User: The target sequence ends in a phenylalanine, an aromatic ring right beside the chain's terminal carboxylate. It belongs to a DNA-binding helix-turn-helix protein from Lentilactobacillus, and the binder is an antibody Fv.

Target: MEKISLNEVLAENILIRSQRLGLNLTGLIKKSGLSRNSLSYIRNGHARKIAFLTLEKIAQALECEPYELLKPVDF

Starting binder: VH: EVQLVESGGGLVQPGRSLRLSCAASGFTFREHSMHWVRQAPGKGLEWVSGISFFGVIKGYADSVKGRFTISRDNAKNSLYLQMNSLRAEDTALYYCAKDEGPGPDSRHVFDVWGQGTMVTVSS VL: DIQMTQSPSSVSASVGDRVTITCRATQGIGKGLAWYQQKPGKAPKLLIYAADNLESGVPSRFSGSGSGTDFTLTISSLQPEDFATYYCQQSGNVPLTFGGGTKVEIK

Folding the sequences together gives this model.
């Protein structure tokens, strides 16, 4: 059975939720106030650490609670 | 141009294994769920399995659960189906299909299909 | 699991005929229904998504309708290239399921 990593769960949440909102990377940058490089790294599933404030900014931009970004989203 | 190209089909005996591959191009692969759909000769379409963007969620038809494993490699733009304990009723043309997107109008709608790869399970 | 019952299983028709194909779900699926066309030796092609939205590049003689459990695909004036097998597919719940297909044949 394949292990689920939190960085991939987070990346999936971001990609799925942003697509549901019609939010491309540029829109997510504007809405979250995060840098392109930071968001790209997180969205690619490569981030190994995330600050609580960064998670909160992403959640606010994606109109969900921060904890929801850390559990699998129904595809 | 969006393309899906399946490979790895063949003739195998019951109880044996086979691994199918699907090479994707022309779209951002990691931003789409992907699926396998099969069609037995002269029969209708049957959904086999699906996998989310990074493989966090996988789904299987009851007929293949425990025997088939879907996987993907986003770095290689590739989808896979590991088929173990093959049975005669698994004989079919296996299609790779692209999920259109996670929105309510597009979720689990297959906008692009490959040409299929034939799996024949026979003594 | 949601089963899809498609009817008729086949229809013989002439060029210019209006053809209606129905699809019924065992549970409500909202508008989560797609229609596909498949010609012999070819992969299925998406025609209609979300019950009534025409996929880009699909001729306007194709239309879809319905919601809940009962759905219809209509070809308003059958053309020679429309002789194919048509499938409905519910997209609301995993496992995803297809109807049994409707073969449209030349009369």
């Amino acid at each position: 059975m394949e292990k689920i990593s939190l960085n991939e769960v987070l990346a999936e949440n971001i990609l799925i939720r942003s697509q549901r909102l019609g939010l491309n990377l540029t829109g997510l940058i504007k809405k979250s106030g995060l840098s392109r490089n930071s968001l790209s790294y997180i969205r690619n599933g490569h981030a190994r650490k995330i600050a609580f404030l960064t998670l909160e900014k992403i959640a606010q931009a994606l109109e969900c609670e921060p904890y929801e970004l850390l559990k699998p989203v129904d595809f | 141009e969006v393309q899906l190209v399946e490979s790895g089909g063949g003739l195998v005996q019951p109880g044996r294994s086979l691994r199918l591959s699907c090479a994707a191009s022309g779209f951002t692969f990691r931003e789409h769920s992907m699926h396998w759909v099969r069609q037995a000769p002269g029969k209708g379409l049957e959904w086999v399995s699906g996998i989310s963007f990074f493989g966090v969620i996988k789904g299987y038809a009851d007929s293949v659960k425990g025997r088939f494993t879907i996987s993907r490699d986003n770095a290689k733009n590739s989808l896979y189906l590991q088929m173990n304990s093959l049975r005669a009723e698994d004989t079919a043309l296996y299609y790779c299909a692209k999920d259109e997107g996670p929105g309510p109008d597009s979720r689990h709608v297959f906008d692009v299909w490959g040409q299929g790869t034939m799996v024949t399970v026979s003594s | 699991d949601i089963q899809m019952t498609q009817s008729p299983s086949s229809v013989s028709a002439s060029v210019g005929d209006r053809v209606t194909i129905t699809c019924r779900a065992t549970q409500g699926i909202g508008k989560g229904l797609a229609w596909y066309q498949q010609k012999p030796g070819k992969a299925p092609k998406l025609l209609i998504y979300a019950a009534d939205n025409l996929e880009s590049g699909v001729p306007s003689r194709f239309s879809g309708s319905g919601s809940g459990t009962d759905f219809t695909l209509t070809i308003s004036s059958l053309q020679p290239e429309d002789f194919a097998t048509y499938y409905c597919q519910q997209s609301g719940n995993v496992p995803l399921t297809f109807g049994g297909g409707t073969k449209v044949e030349i009369k």

How do they meet?

Advisor: Every structure and outcome here is computed, and none rests on a binding measurement. Numbering runs sequentially along each chain, and binder residues are marked heavy or light. Heavy CDR-H2 lies against the target helix carrying Glu12, Leu15, Ile16 and Gln19, while all three heavy CDRs reach the final residue, Phe75.

User: The first round is heavy Pro102→Tyr + light Val94→Leu. The proline, in CDR-H3, rests on target Ile16 and Gln19, with a backbone hydrogen bond to Arg20; the valine has no steady contact. Would this variant be predicted to bind less well?

Advisor: No, about as well, so the start remains the working design. Light Leu94 reaches target Phe75, while heavy Tyr102 finds no lasting partner. The gain and loss may cancel.

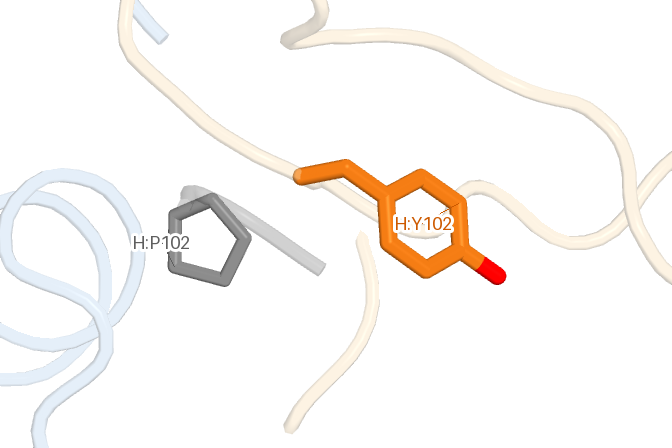
Heavy Pro102→Tyr, with the old binder overlaid on the new pose, the old side chain gray and the new orange; target residues, blue in close-ups, are too distant to appear. Dashes in these pictures mark polar contacts in a single prediction; some don't hold up in repeat predictions, and the text doesn't count them.

User: Take heavy Arg30→Tyr + Phe53→Gln. The arginine, in CDR-H1, hydrogen-bonds to target Asn44; the phenylalanine, in CDR-H2, covers Glu12, Leu15, Ile16 and Gln19. Would this hurt the modelled grip?

Advisor: Yes, severely, and it is dropped. No reliable pose emerges, so the new contacts are unknown. Removing a ring from a hydrophobic patch is a plausible cause, but the changes aren't separated.

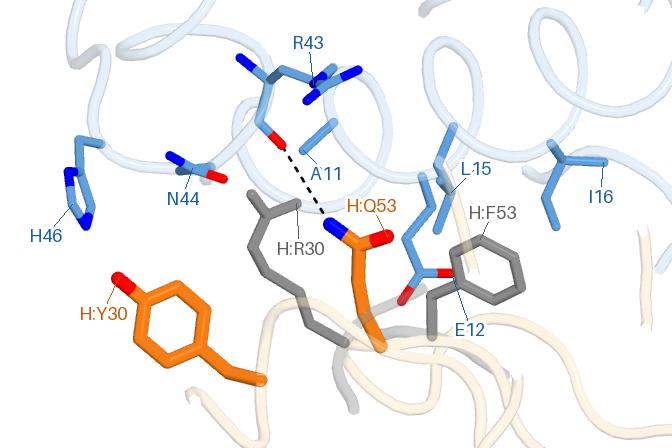
Heavy Arg30→Tyr + Phe53→Gln, with target Glu12, Leu15, Ile16 and Asn44.

User: Heavy Glu100→Arg + Pro102→Tyr replaces a CDR-H3 glutamate with no steady contact and that same proline. Claim: predicted binding stays about equal. True or false?

Advisor: False; it is predicted to improve, and this becomes the working design. Heavy Tyr102 now lies on target Ile16, its backbone hydrogen-bonding to Gln19. Heavy Arg100 has no stable partner, but might help position the loop or suit the target's acidic tail.

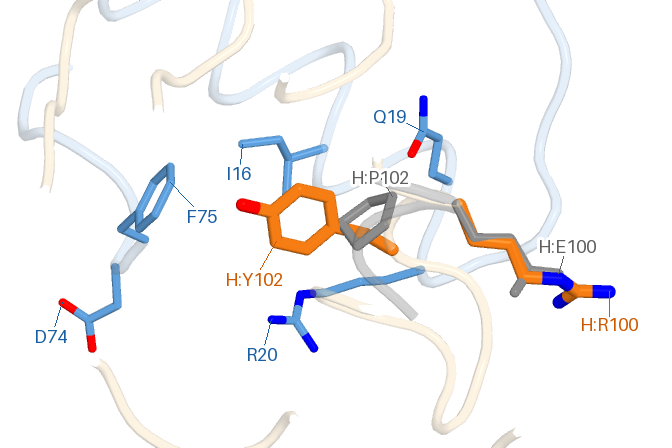
Heavy Glu100→Arg + Pro102→Tyr, with target Ile16, Gln19, Arg20, Asp74 and Phe75.

User: Heavy Glu31 touches target Leu15, bonds through its backbone to Gln19 and forms a salt bridge with Arg43. Heavy Gly103 grazes Gln19. Does heavy Glu31→Lys + Gly103→Asp do anything to predicted binding?

Advisor: Yes, it weakens it greatly, so neither is kept. Heavy Lys31 puts a positive charge near target Arg43, and heavy Asp103 holds nothing. Repulsion probably contributes, though losing glycine's flexibility could too.

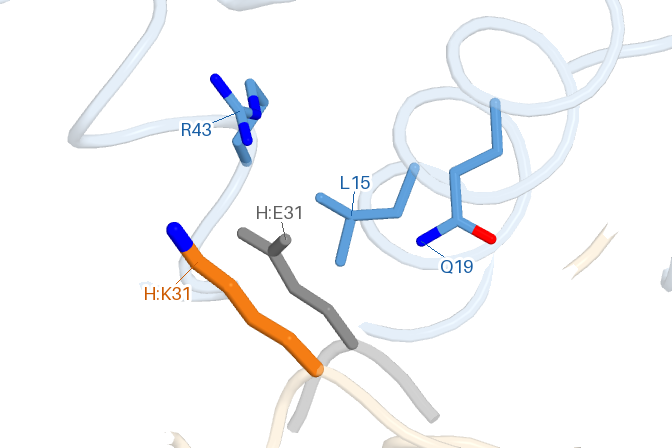
Heavy Glu31→Lys, with target Leu15, Gln19 and Arg43.

User: Heavy Ile57, in CDR-H2, sits against target Pro72, Asp74 and Phe75. Is binding expected to be better or worse after heavy Ile57→Gln?

Advisor: Better, and the glutamine joins the working design. It still meets target Pro72 and Phe75 and adds a hydrogen bond to the Val73 backbone. An amide probably suits this loop because it can pair with exposed backbone groups, which isoleucine's side chain cannot.

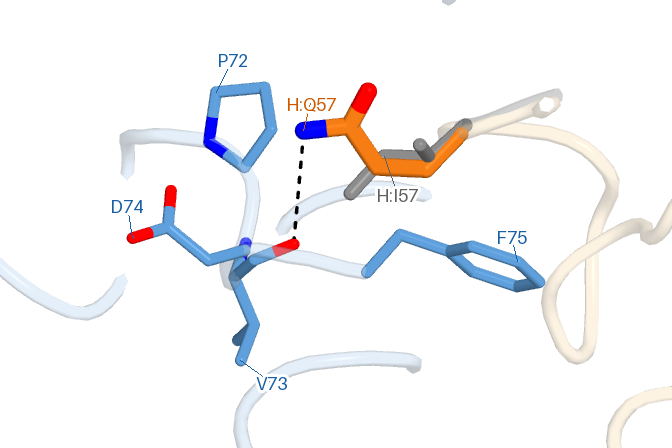
Heavy Ile57→Gln, with target Pro72, Val73, Asp74 and Phe75.

User: Is heavy Glu31→Gln + light Val94→Leu predicted to be favourable? The glutamate still pairs with target Arg43, and the valine, in CDR-L3, now touches Phe75.

Advisor: No, strongly unfavourable, and it is set aside. Light Leu94 keeps the Phe75 contact. Heavy Gln31 retains the backbone bond to target Gln19 but loses Leu15 and the salt bridge. Since the leucine appeared earlier in a neutral pair, the missing charge is the likelier cause.

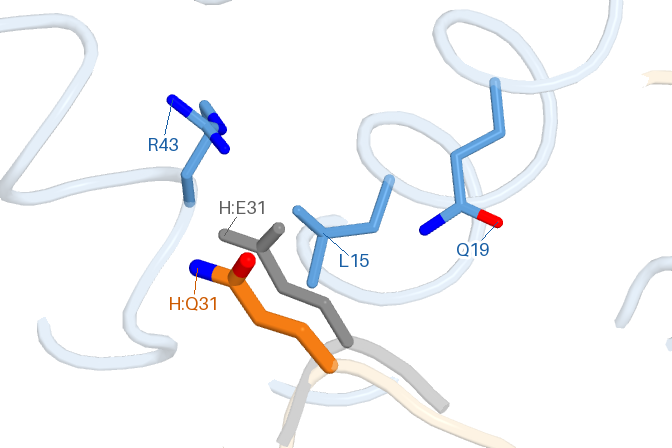
Heavy Glu31→Gln, with target Leu15, Gln19 and Arg43.

User: Next is heavy Gly50→Leu + Tyr102→Arg. The glycine, in CDR-H2, just brushes target Phe75; the tyrosine holds Ile16 and Gln19. Would the modelled variant bind less well than the working design?

Advisor: Yes, far less well, so both are discarded. Heavy Arg102 only skims target Gln19. Heavy Leu50 meets Phe75, but heavy His35 and light Val94 lose it. Crowding there and uncovering Ile16 could each be costly.

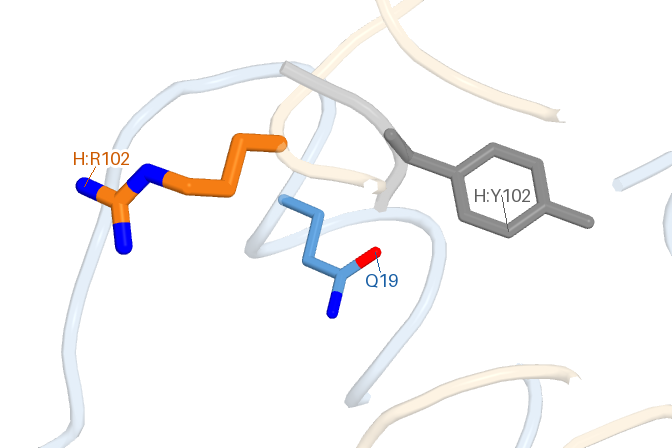
Heavy Tyr102→Arg near target Gln19, with the old binder overlaid on the new pose.

User: Heavy Phe53→Tyr adds a hydroxyl to the ring covering target Glu12, Leu15, Ile16 and Gln19. Would that hurt the predicted grip?

Advisor: Yes, sharply; phenylalanine stays. The tyrosine hydrogen-bonds to target Gln19, but heavy Gly55 loses its backbone bond to Glu12, and heavy Gln57 its bond to Val73. Accommodating the hydroxyl seems to unsettle the loop.

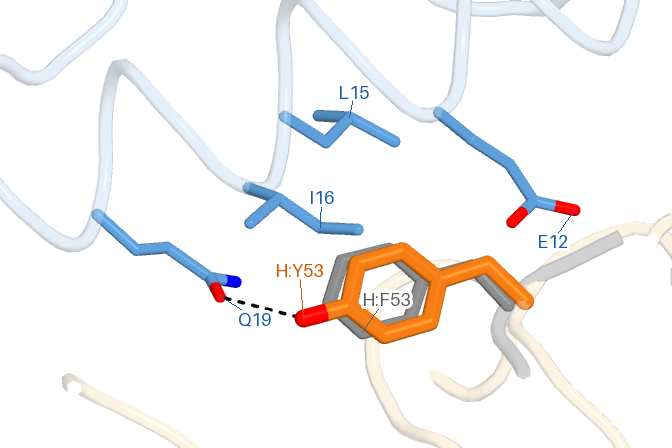
Heavy Phe53→Tyr, with target Glu12, Leu15, Ile16 and Gln19.

User: Heavy Gly50→Leu + Phe54→Ala changes the glycine beside target Phe75 and a ring nestled among Glu8, Ala11, Glu12, Leu15 and Asn44. Claim: computed binding is about equal. True or false?

Advisor: False; the prediction is far worse, and the pair is dropped. Heavy Ala54 keeps only the backbone bond to target Glu12, presumably leaving a hollow. Heavy Leu50 again takes Phe75 from its neighbours, so either change could be responsible.

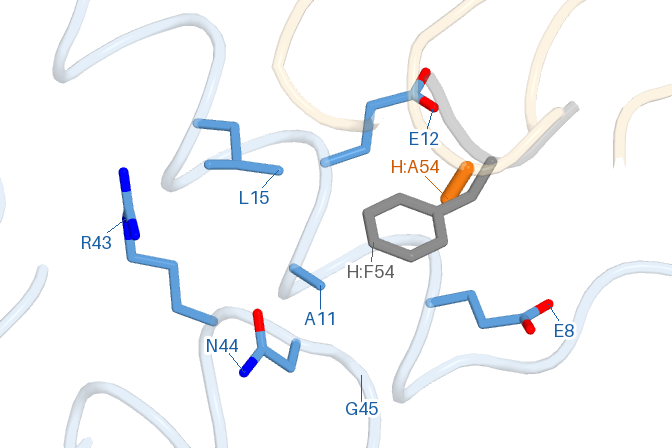
Heavy Phe54→Ala, with target Glu8, Ala11, Glu12, Leu15 and Asn44.

User: Heavy Ser52 hydrogen-bonds to target Glu12 and touches Phe75, next to heavy Phe53 on the helix. Does heavy Ser52→Gly + Phe53→Gln affect predicted binding?

Advisor: Yes, it weakens it greatly, and neither is kept. Glycine has no hydroxyl to offer target Glu12. Heavy Gln53 touches Leu15 and bonds to Gln19 but leaves Ile16, as does heavy Tyr102. Polar contacts apparently don't make up for these losses.

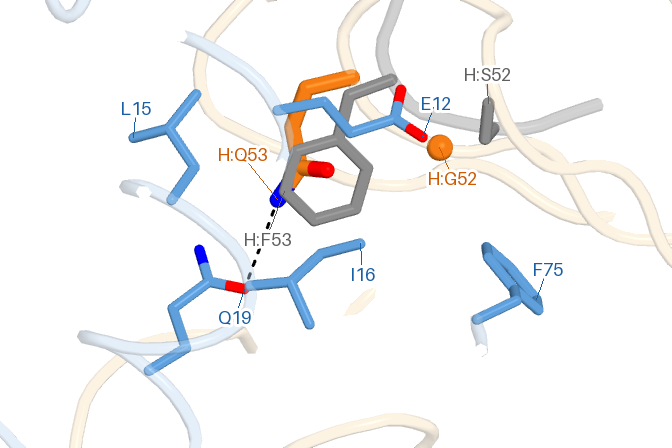
Heavy Ser52→Gly + Phe53→Gln, with target Glu12, Leu15, Ile16, Gln19 and Phe75.

User: Heavy Ser33, in CDR-H1, grazes target Phe75, and heavy Arg107, in CDR-H3, hydrogen-bonds to its backbone. Better or worse predicted binding after heavy Ser33→Asn + Arg107→Lys?

Advisor: Better, and both enter the working design. Heavy Asn33 settles against target Phe75, and heavy Tyr102 gains side-on contact with Gln19, while heavy Lys107 gives up the hydrogen bond. A snugger fit around Phe75 may outweigh that, though neither change is tested alone.

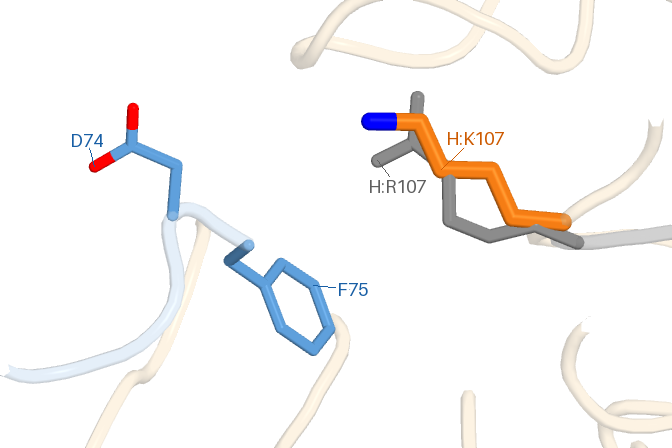
Heavy Arg107→Lys, with target Asp74 and Phe75.

User: Is heavy Arg30→Tyr + Ser52→Arg favourable in the predictions? The old residues hydrogen-bond to target Asn44 and Glu12, respectively.

Advisor: No, unfavourable, and it isn't adopted. Heavy Tyr30 lies on target Leu15 and Asn44. Heavy Arg52 forms a salt bridge with Glu12 and bonds to the Val73 and Asp74 backbone. Yet heavy Glu31 loses Leu15, heavy Asn33 loses Phe75 and heavy Phe53 loses its bond to Glu12. The newcomers may displace more useful contacts than they add.

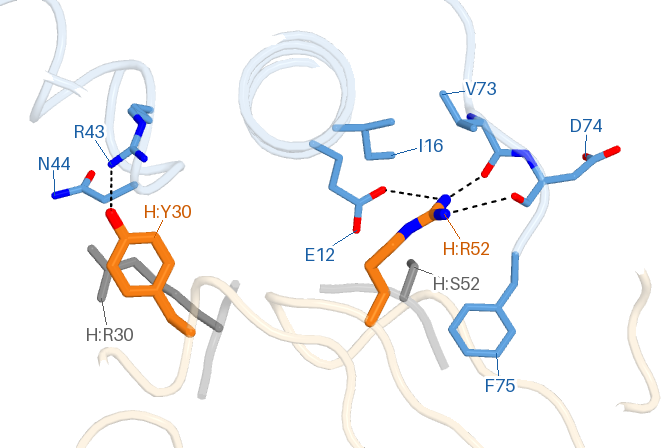
Heavy Arg30→Tyr + Ser52→Arg, with target Glu12, Asn44, Val73, Asp74 and Phe75.

User: Heavy Tyr102→Pro restores the original residue where tyrosine touches target Ile16 and Gln19. Would it be predicted to bind less well?

Advisor: Yes, far less well, so tyrosine stays. Proline reaches target Ile16, Gln19 and Arg20, but the backbone bond to Gln19 disappears. That bond and the broader ring probably matter. This isolates tyrosine's value in the present design, although the first round shows it doesn't engage in every setting.

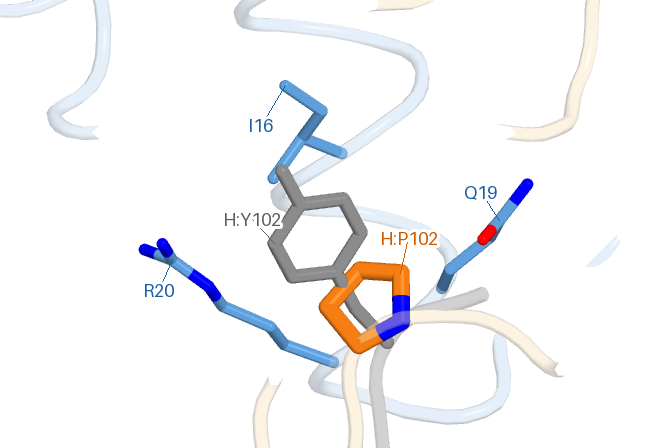
Heavy Tyr102→Pro, with target Ile16, Gln19 and Arg20.

User: Would heavy Arg30→Asn + Pro104→Leu hurt the expected grip? The arginine leans on and bonds to target Asn44; the proline just reaches Arg20.

Advisor: No, predicted binding holds steady, and the working design is unchanged. Heavy Asn30 only brushes target Leu15 and Asn44, and heavy Leu104 has no lasting contact. The bond to Asn44 appears dispensable.

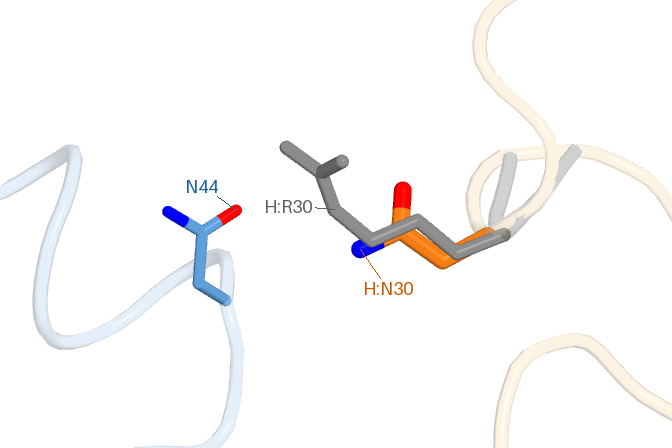
Heavy Arg30→Asn, with target Asn44.

User: Heavy Ile51→Val + Phe54→Trp alters a residue skimming target Phe75 and the ring between Glu8, Leu15 and Asn44. Claim: modelled binding is about equal. True or false?

Advisor: False; it is predicted to be far worse, and is dropped. Heavy Val51 skims Phe75 as before. Heavy Trp54 keeps most of the old contacts but loses target Leu15. The larger ring may fit poorly, though valine could also alter the loop's support.

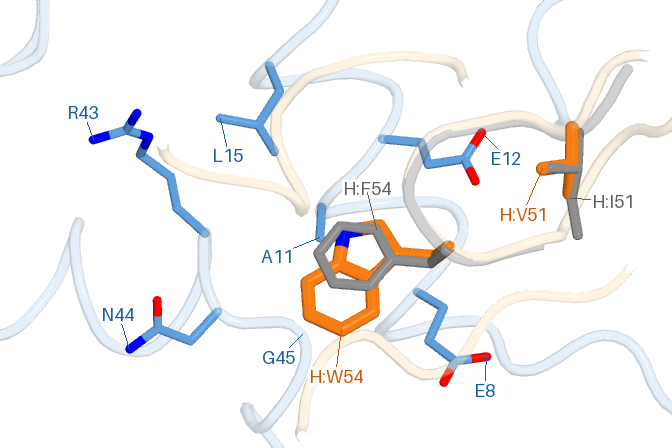
Heavy Ile51→Val + Phe54→Trp, with target Glu8, Ala11, Glu12, Leu15 and Asn44.

User: Does heavy Ser52→Leu + Val56→Ala do anything to computed binding? The serine bonds to target Glu12; the valine lies against Glu8, Val9 and Pro72, its backbone also bonding to Glu12.

Advisor: Yes, it weakens it greatly, so both are left out. Heavy Leu52 touches target Glu12, Val73 and Phe75, but its side chain cannot hydrogen-bond. Heavy Ala56 loses both the snug fit and the backbone bond. Glu12 is probably left short of partners.

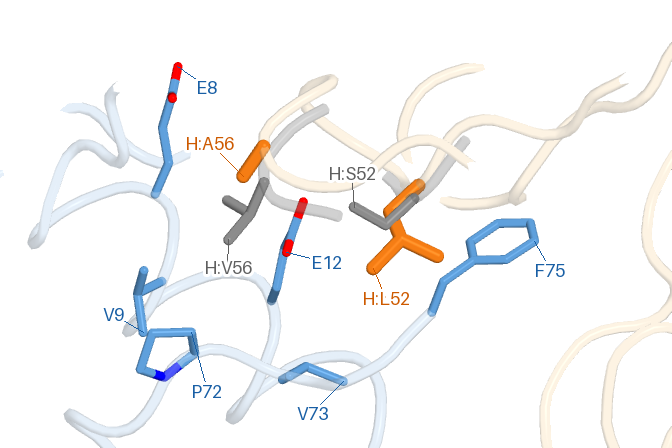
Heavy Ser52→Leu + Val56→Ala, with target Glu8, Val9, Glu12, Pro72 and Phe75.

User: Heavy Phe53 spans target Glu12, Leu15, Ile16 and Gln19. Is binding predicted to be better or worse after heavy Phe53→His?

Advisor: Much worse, so phenylalanine remains. Histidine loses target Gln19 and the backbone bond to Glu12, while heavy Glu31 and Phe54 lose Leu15. Together with tyrosine and glutamine, this suggests the spot needs a fully nonpolar ring.

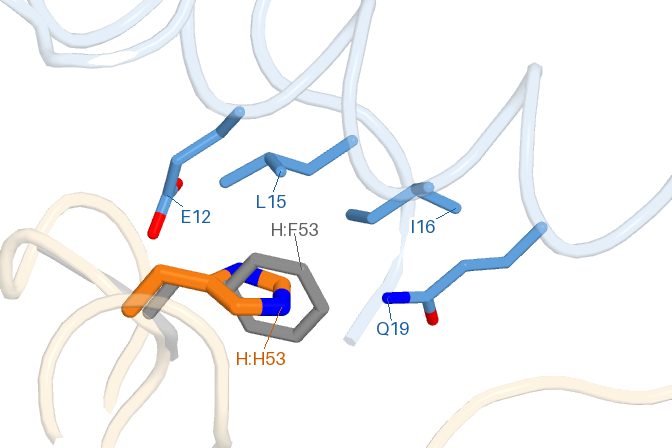
Heavy Phe53→His, with target Glu12, Leu15, Ile16 and Gln19.

User: Which design comes out best overall?

Advisor: The one carrying heavy Ser33→Asn + Ile57→Gln + Glu100→Arg + Pro102→Tyr + Arg107→Lys. It is predicted to bind far better than the start, with a confidently modelled interface.

Final binder: VH: EVQLVESGGGLVQPGRSLRLSCAASGFTFREHNMHWVRQAPGKGLEWVSGISFFGVQKGYADSVKGRFTISRDNAKNSLYLQMNSLRAEDTALYYCAKDRGYGPDSKHVFDVWGQGTMVTVSS VL: DIQMTQSPSSVSASVGDRVTITCRATQGIGKGLAWYQQKPGKAPKLLIYAADNLESGVPSRFSGSGSGTDFTLTISSLQPEDFATYYCQQSGNVPLTFGGGTKVEIK

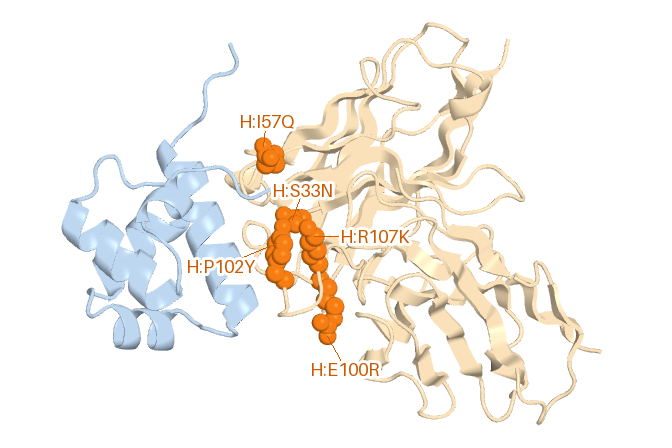
The final complex, with the target pale blue, the binder pale orange and side chains differing from the start as orange spheres.

User: What does this target want from a binder?

Advisor: The predictions favor phenylalanines at heavy 53 and 54 over the helix around target Leu15, with heavy Ser52 and the CDR-H2 backbone bonding to Glu12, and heavy Val56 against Val9 and Pro72. Heavy 102 does best as tyrosine, on target Ile16 and Gln19.

They also favor glutamate at heavy 31 and glutamine at heavy 57, although the former's salt bridge to target Arg43 and the latter's bond to Val73 are absent from the final model, so those explanations stay tentative. Target Phe75 suits a close lining of heavy Asn33, His35, Gln57 and His108 with light Val94. Heavy 30 and 104 look more tolerant.

The predictions argue against polar replacements at heavy 53. From paired changes, and so less certainly, they also argue against removing the negative charge at heavy 31, adding bulk at heavy 50, replacing heavy Ser52, resizing heavy Phe54 or trimming heavy Val56.